The target was a transcriptional regulator with an XRE-family HTH domain, from Treponema.

Target sequence: MSDFTDRIDSELKKKMLKRLALCESIGIAPNSIAIWLKRGTIPGGDVCLKIARYLGVGFEWLITGEEEGQEGSLSEEEQELLSSWRELAEHEKAAVLAMIGSFLKSKAAKVPADSVG

Starting minibinder sequence: PSKRAIMREAERIYKRYPGPGSRVPYMIFRMTAESMPDTPENQELLMNMAAEFEKQAKILWDMANN

Backbone model:
Amino acid sequence: MSDFTDRIDSELKKKMLKRLALCESIGIAPNSIAIWLKRGTIPGGDVCLKIARYLGVGFEWLITGEEEGQEGSLSEEEQELLSSWRELAEHEKAAVLAMIGSFLKSKAAKVPADSVG
Amino acid sequence: PSKRAIMREAERIYKRYPGPGSRVPYMIFRMTAESMPDTPENQELLMNMAAEFEKQAKILWDMANN
Repeated sequence: MSDFTDRIDSELKKKMLKRLALCESIGIAPNSIAIWLKRGTIPGGDVCLKIARYLGVGFEWLITGEEEGQEGSLSEEEQELLSSWRELAEHEKAAVLAMIGSFLKSKAAKVPADSVG
Repeated sequence: PSKRAIMREAERIYKRYPGPGSRVPYMIFRMTAESMPDTPENQELLMNMAAEFEKQAKILWDMANN
């Protein structure tokens, strides 16, 4: 549970925001985060979702600290990819997603379900 | 064709249709291919991916130049 508030504080620091700004934005009492830390509790799912959206993080990661092996750093190549992605027009983004989708469908079709050992 | 040959063809597609619309898919192709061993199954998957890359790159190129 301290990991939950630590994840919140870490993301606030990265974005140069204060706990108060988060609380005001999502409509919770300004001391809520301190109370959760002191009691070792997590708020209800609706509040957690609002926090995740405010911070721009995954809901599951916020709650558990676990997401597909993400350690919070990106390779230089991954950073360049994201920077280039942000420069794309919407129709260009759609073309990229179509290529990725086509590949994933092809990959799934070539791995039969009974190959799971 | 070998993974190396397929990667060369993808590079030729990128050079033929330059621009940000082709750069991102080319980067994704290279990153994907670099993580895959050179097996016949993976060769076919990469050939399909390169074909889709060319299709999309040509569509975007035609839109920008027509």

All structures and binding outcomes described here were predictions drawn from a modelled interface, and none was measured.

## Candidate 1: S22A

With S22A, the binder was predicted to grip the target more loosely than the parent sequence, meaning the best design so far. Ser22, in the binder's second helix, had made no lasting contact with the target, yet the alanine variant could not be placed reliably. The contacts did not explain this loss, and the mutation was discarded.

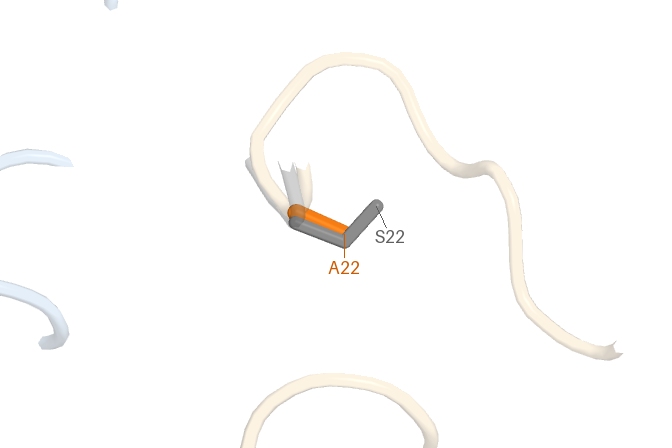
S22A, with the old side chain gray and the new one orange; target residues, otherwise blue, are too distant to be drawn. These views use one predicted model apiece and draw its polar contacts as dashes; the text goes by what most predictions agree on, which may be fewer bonds.

## Candidate 2: M36L

For M36L, binding was expected to be weaker than that of the parent sequence. Met36, in a binder loop, had rested against target Phe103, and with leucine no dependable complex emerged. Both residues are hydrophobic, so methionine's longer reach and flexibility may have mattered.

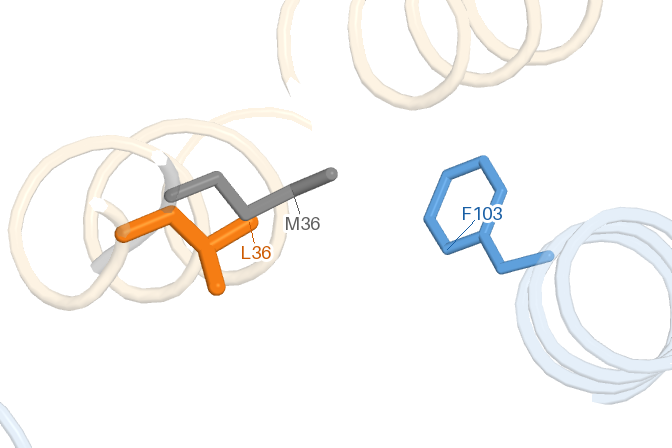
M36L beside target Phe103.

## Candidate 3: G21D/E44Q

When G21D/E44Q was tried, modelled binding dropped. Binder Gly21 had grazed target Leu88 and Glu92, while Glu44, in the binder's third helix, had formed a salt bridge with target Lys110. The candidate's placement was uncertain. Aspartate may have repelled Glu92, and neutral glutamine could not preserve the salt bridge, but the two effects were not separated.

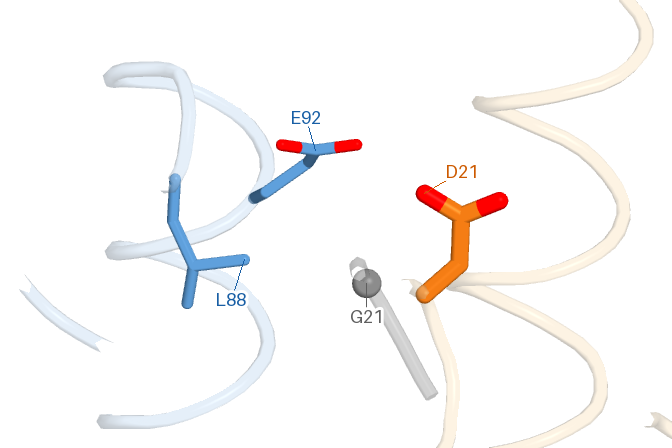
G21D with target Leu88 and Glu92.

## Candidate 4: I28P

The I28P mutation seemed to hurt predicted binding. Ile28, in the binder's second helix, had nestled among target Leu81, Met99 and Ile100. Proline offers less hydrophobic surface and interrupts helical hydrogen bonding, either of which could explain why no credible binding mode remained.

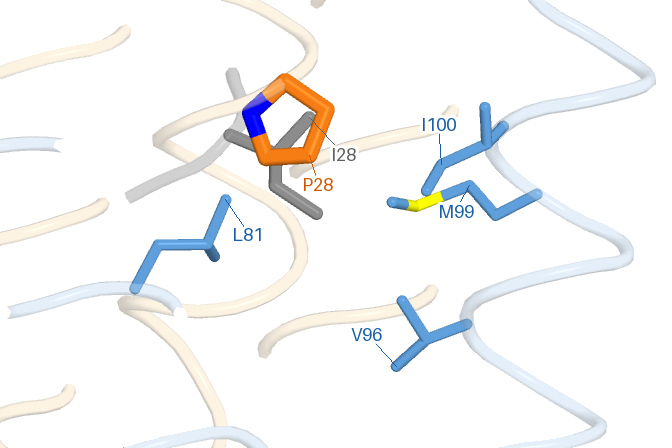
I28P among target Leu81, Val96, Met99 and Ile100.

## Candidate 5: L60K

The L60K variant probably bound worse, according to the prediction. Leu60, in the binder's third helix, had lain against target His91, Glu92 and Ala95. Although lysine might have paired with Glu92, no well-defined complex resulted, suggesting that leucine's nonpolar packing suited this patch better than a charge.

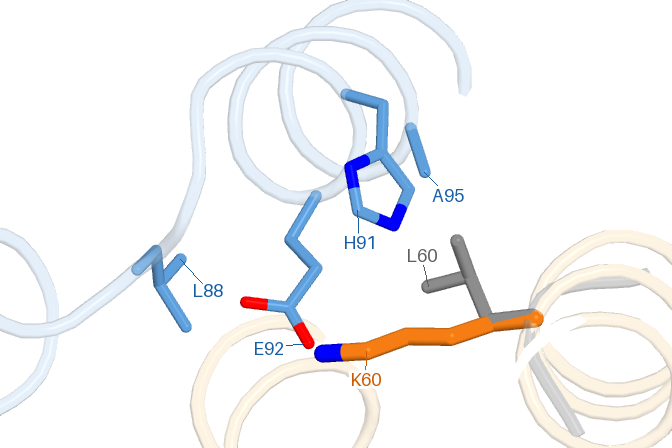
L60K, overlaid on the parent sequence's pose, with target Leu88, His91, Glu92 and Ala95.

## Candidate 6: G21W

Once G21W was made, the computed grip on the target loosened. Binder Gly21 had only brushed target Leu88 and Glu92, and the tryptophan variant could not be positioned with confidence. Together with the earlier aspartate candidate, this suggested little room for a side chain at this end of the second helix.

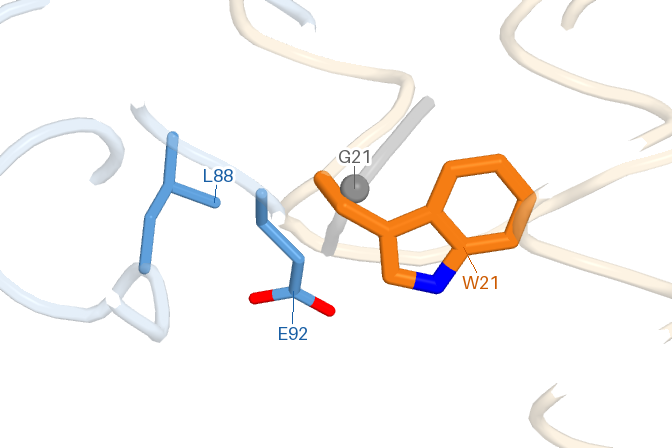
G21W near target Leu88 and Glu92.

## Candidate 7: P20F/L60V

Weaker binding than the parent sequence's was expected for P20F/L60V. Binder Pro20 had made glancing contact with target Leu88 and Glu92, whereas binder Leu60 had covered His91, Glu92 and Ala95. The new arrangement was unresolved. Valine may have been too short, or phenylalanine too bulky, but neither was tested alone.

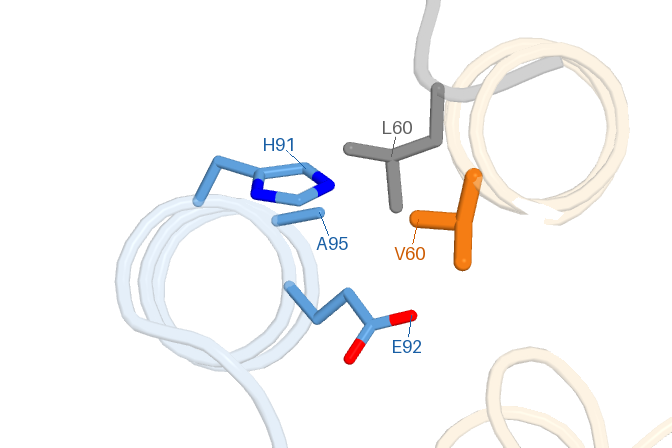
L60V with target His91, Glu92 and Ala95.

## Candidate 8: M27K/T32L

With M27K/T32L, modelled binding fell. In the binder's second helix, Met27 had leaned on target Glu80 and Leu81, and Thr32 on target Phe103. No trustworthy pose was obtained, so a charge beside Leu81 and crowding at Phe103 both remained possible causes.

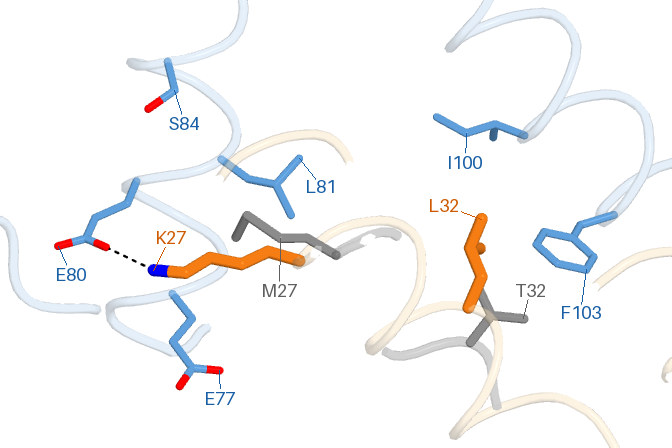
M27K/T32L with target Glu77, Glu80, Leu81, Ser84, Ile100 and Phe103.

## Candidate 9: L60F

L60F appeared to harm computed binding. The packing of binder Leu60 against target His91, Glu92 and Ala95 gave way to an ill-defined complex. Since phenylalanine is also nonpolar, and candidates carrying lysine or valine had likewise lost ground, the site seemed to favor leucine's particular size and shape.

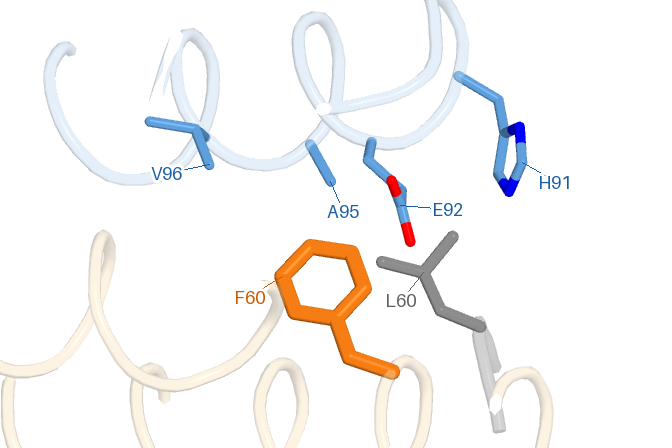
L60F against target His91, Glu92, Ala95 and Val96.

## Candidate 10: E52G

The E52G variant was predicted to bind worse. Glu52, in the binder's third helix, had packed against target Met99 and Ser102. Glycine removed that side chain and may also have loosened the helix, and no convincing complex was found. The starting design therefore remained the parent sequence.

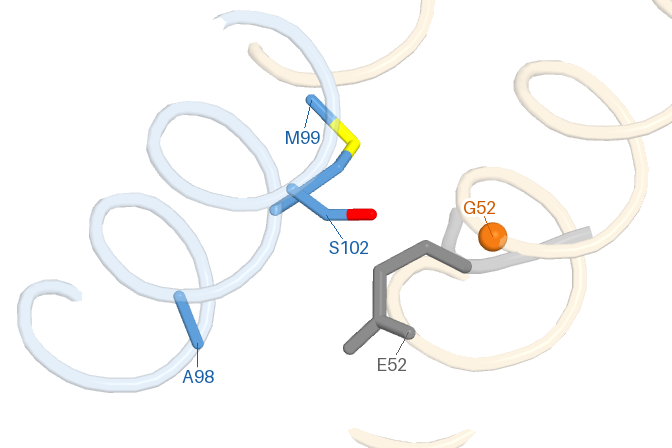
E52G beside target Ala98, Met99 and Ser102.

## Candidate 11: R23K/F29V

Once R23K/F29V was made, the binder was predicted to grip more tightly than the parent sequence. In its second helix, Lys23 kept the salt bridge that arginine had formed with target Glu80, and Val29 touched target Met99, whereas Phe29 had lacked a consistent partner. The smaller side chain may have let the helix settle more snugly, although neither mutation could be credited alone. Both were carried forward.

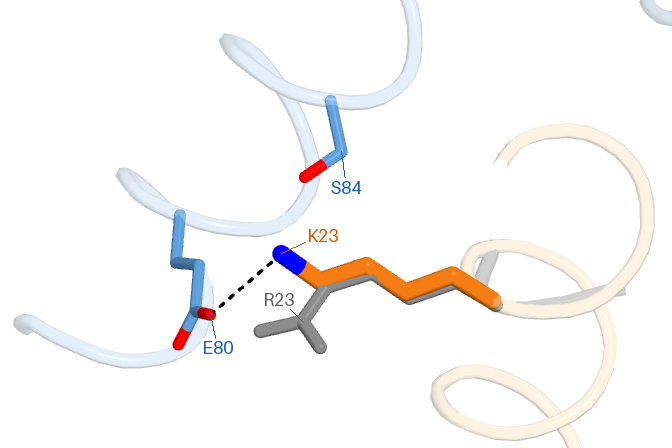
R23K with target Glu80 and Ser84.

## Candidate 12: E34K

For E34K, binding was expected to be weaker than that of the new parent sequence. Glu34, in the binder's second helix, had sat near the like-charged target Glu77, and lysine turned this into a salt bridge. Elsewhere, binder Val24 gained contact with target Leu81, while binder Val29 lost target Met99. The contacts did not readily explain the decline, and better charge pairing alone was evidently insufficient.

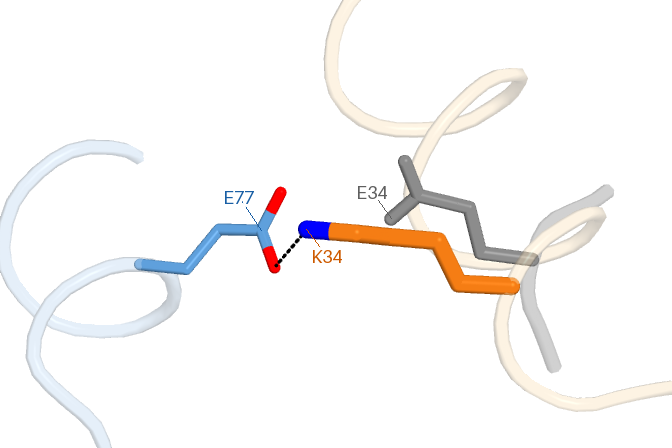
E34K next to target Glu77.

## Candidate 13: Y26F/M49L

When Y26F/M49L was tried, modelled binding held steady. Binder position 26 had no persistent target contact with either ring, and Leu49, in the third helix, met target Met99 and Phe103 as methionine had. Binder Val24 exchanged target Trp85 for Leu81, and binder Val29 lost Met99. These conservative substitutions seemed tolerated but were not retained.

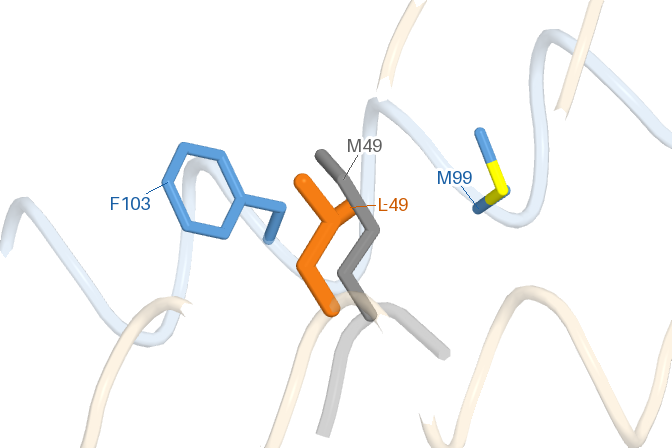
M49L against target Met99 and Phe103.

## Candidate 14: M49Q/L60F

M49Q/L60F seemed to hurt predicted binding severely. Binder Met49 had covered target Met99 and Phe103, and binder Leu60 the patch around His91, but the candidate had no reliable placement. L60F had already been unfavorable alone, and polar glutamine on a hydrophobic surface plausibly added to the damage.

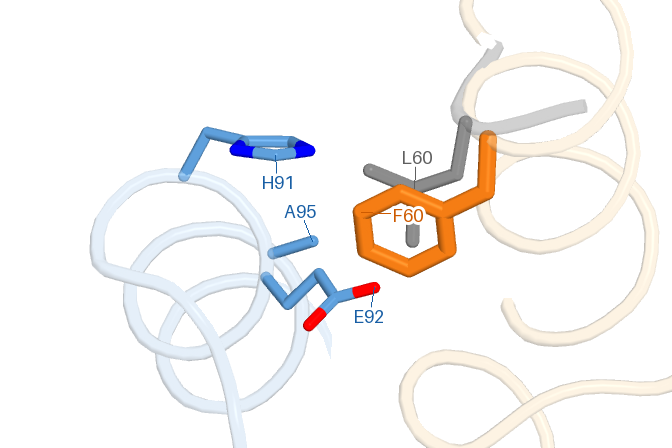
L60F with target His91, Glu92 and Ala95.

## Candidate 15: P25M

The P25M variant probably bound far better, by the prediction. Pro25, in the binder's second helix, had contacted target Val96 and Met99; methionine kept both and also reached Ala95. Binder Gln56 gained target Ala98, while binder Val24 lost target Trp85. The longer, flexible side chain likely fitted this hydrophobic surface more fully, and removing proline may have steadied the helix. This candidate became the parent sequence.

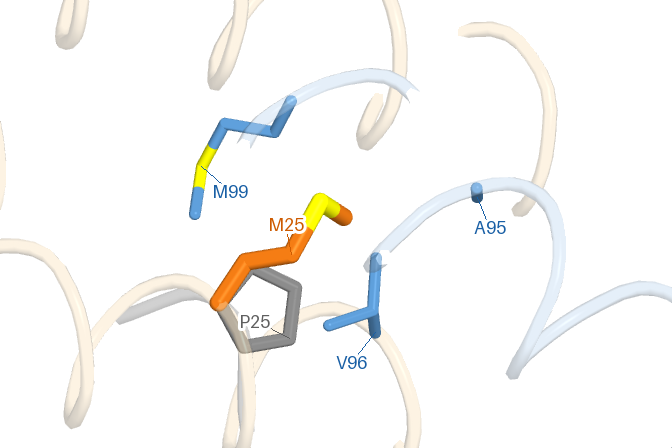
P25M among target Ala95, Val96 and Met99.

## Candidate 16: L45Y/Q56W

With L45Y/Q56W, the computed grip was looser than the parent sequence's. In the binder's third helix, Leu45 had lain along target Ser106, Lys107 and Lys110, whereas tyrosine merely skimmed Phe103 and Lys107. Binder Trp56 kept glutamine's contacts with target Ala95 and Ala98 and added Met99. Binder Glu52 gained a hydrogen bond to target Ser102 and contact with Phe103, but binder Thr32 and Met36 lost Phe103, and Val29 lost Met99. The larger rings may have favored the third helix at the second's expense.

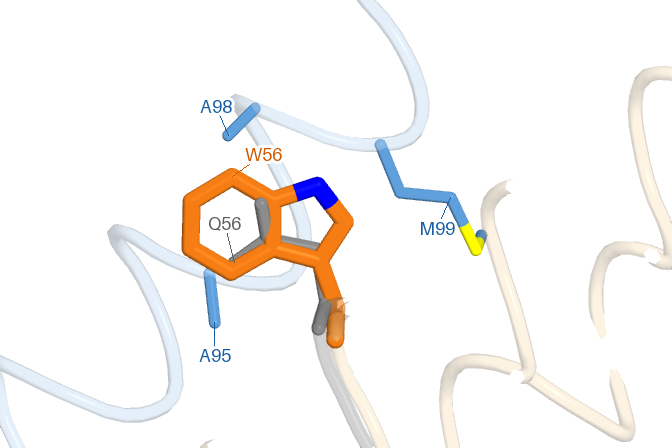
Q56W with target Ala95, Ala98 and Met99.

## Candidate 17: E44D

On trying E44D, modelled binding stayed about level. Binder Asp44 preserved the salt bridge to target Lys110 but lost glutamate's packing against it, suggesting that charge mattered more than length here. The parent sequence was kept.

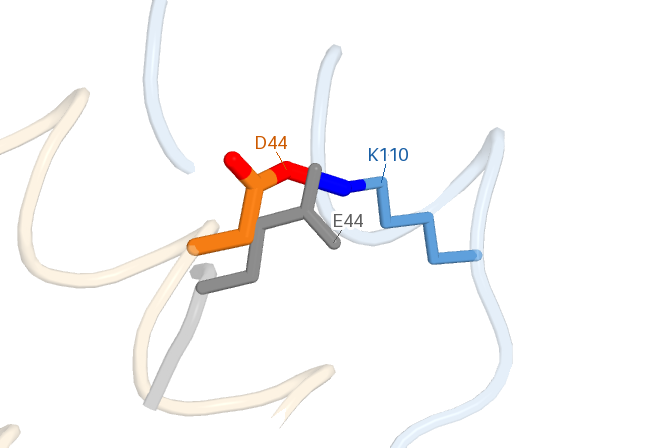
E44D beside target Lys110.

## Candidate 18: M27Y

The M27Y mutation appeared to weaken predicted binding. Binder Met27 had fitted against target Glu80 and Leu81, which tyrosine scarcely touched, although binder Val24 gained contact with Leu81. The rigid ring probably followed this surface less well than methionine, and it was not adopted.

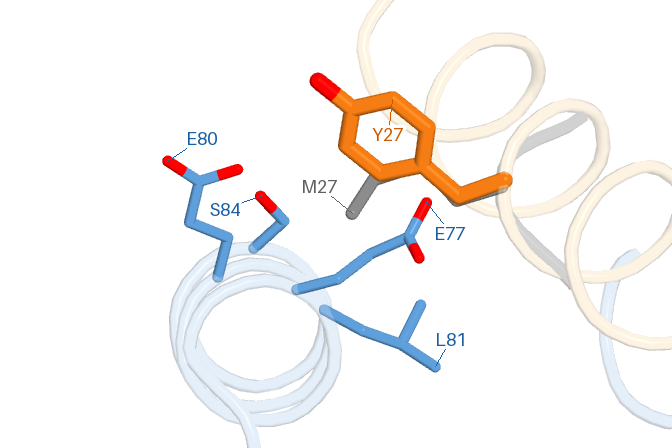
M27Y with target Glu77, Glu80, Leu81 and Ser84.

## The resulting design

The best design was candidate 15, which carried R23K/P25M/F29V and was predicted to bind far better than the starting design.

Final sequence: PSKRAIMREAERIYKRYPGPGSKVMYMIVRMTAESMPDTPENQELLMNMAAEFEKQAKILWDMANN

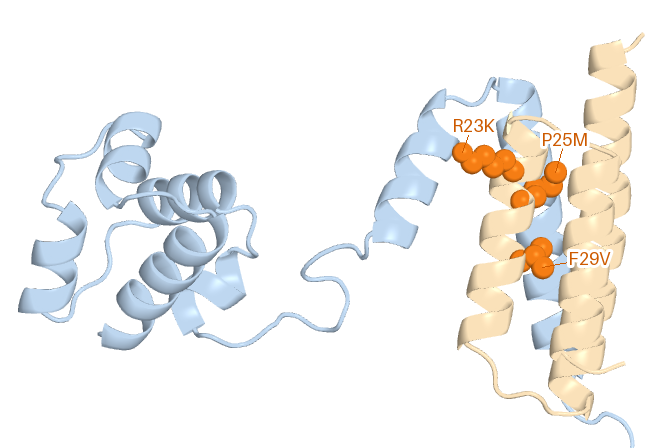
The final complex, with the target pale blue, the binder pale orange and the side chains that differ from the start as orange spheres.

The predictions favored a binder that laid two helices across the target's hydrophobic Leu81, Ala95, Val96, Met99, Ile100 and Phe103. Target Met99 was central, contacted by binder Met25, Ile28, Val29, Met49, Glu52 and Phe53. On the binder, aliphatic side chains of matching shape were generally preferred: methionine at 25, the clearest single gain, methionine at 27 and 36, isoleucine at 28, methionine or leucine at 49, and leucine at 60. Valine at 29 was favored in combination with lysine at 23.

Around this core, binder Lys23, Arg30 and Glu44 formed modelled salt bridges with target Glu80, Glu77 and Lys110, respectively, and either acidic residue served at 44. Adding a further bridge through binder position 34 was unfavorable. The predictions also argued against replacing binder Gly21 or Ser22, placing proline at 28 or glycine at 52, and introducing aromatic rings at 27, at 60, or at 45 and 56 together.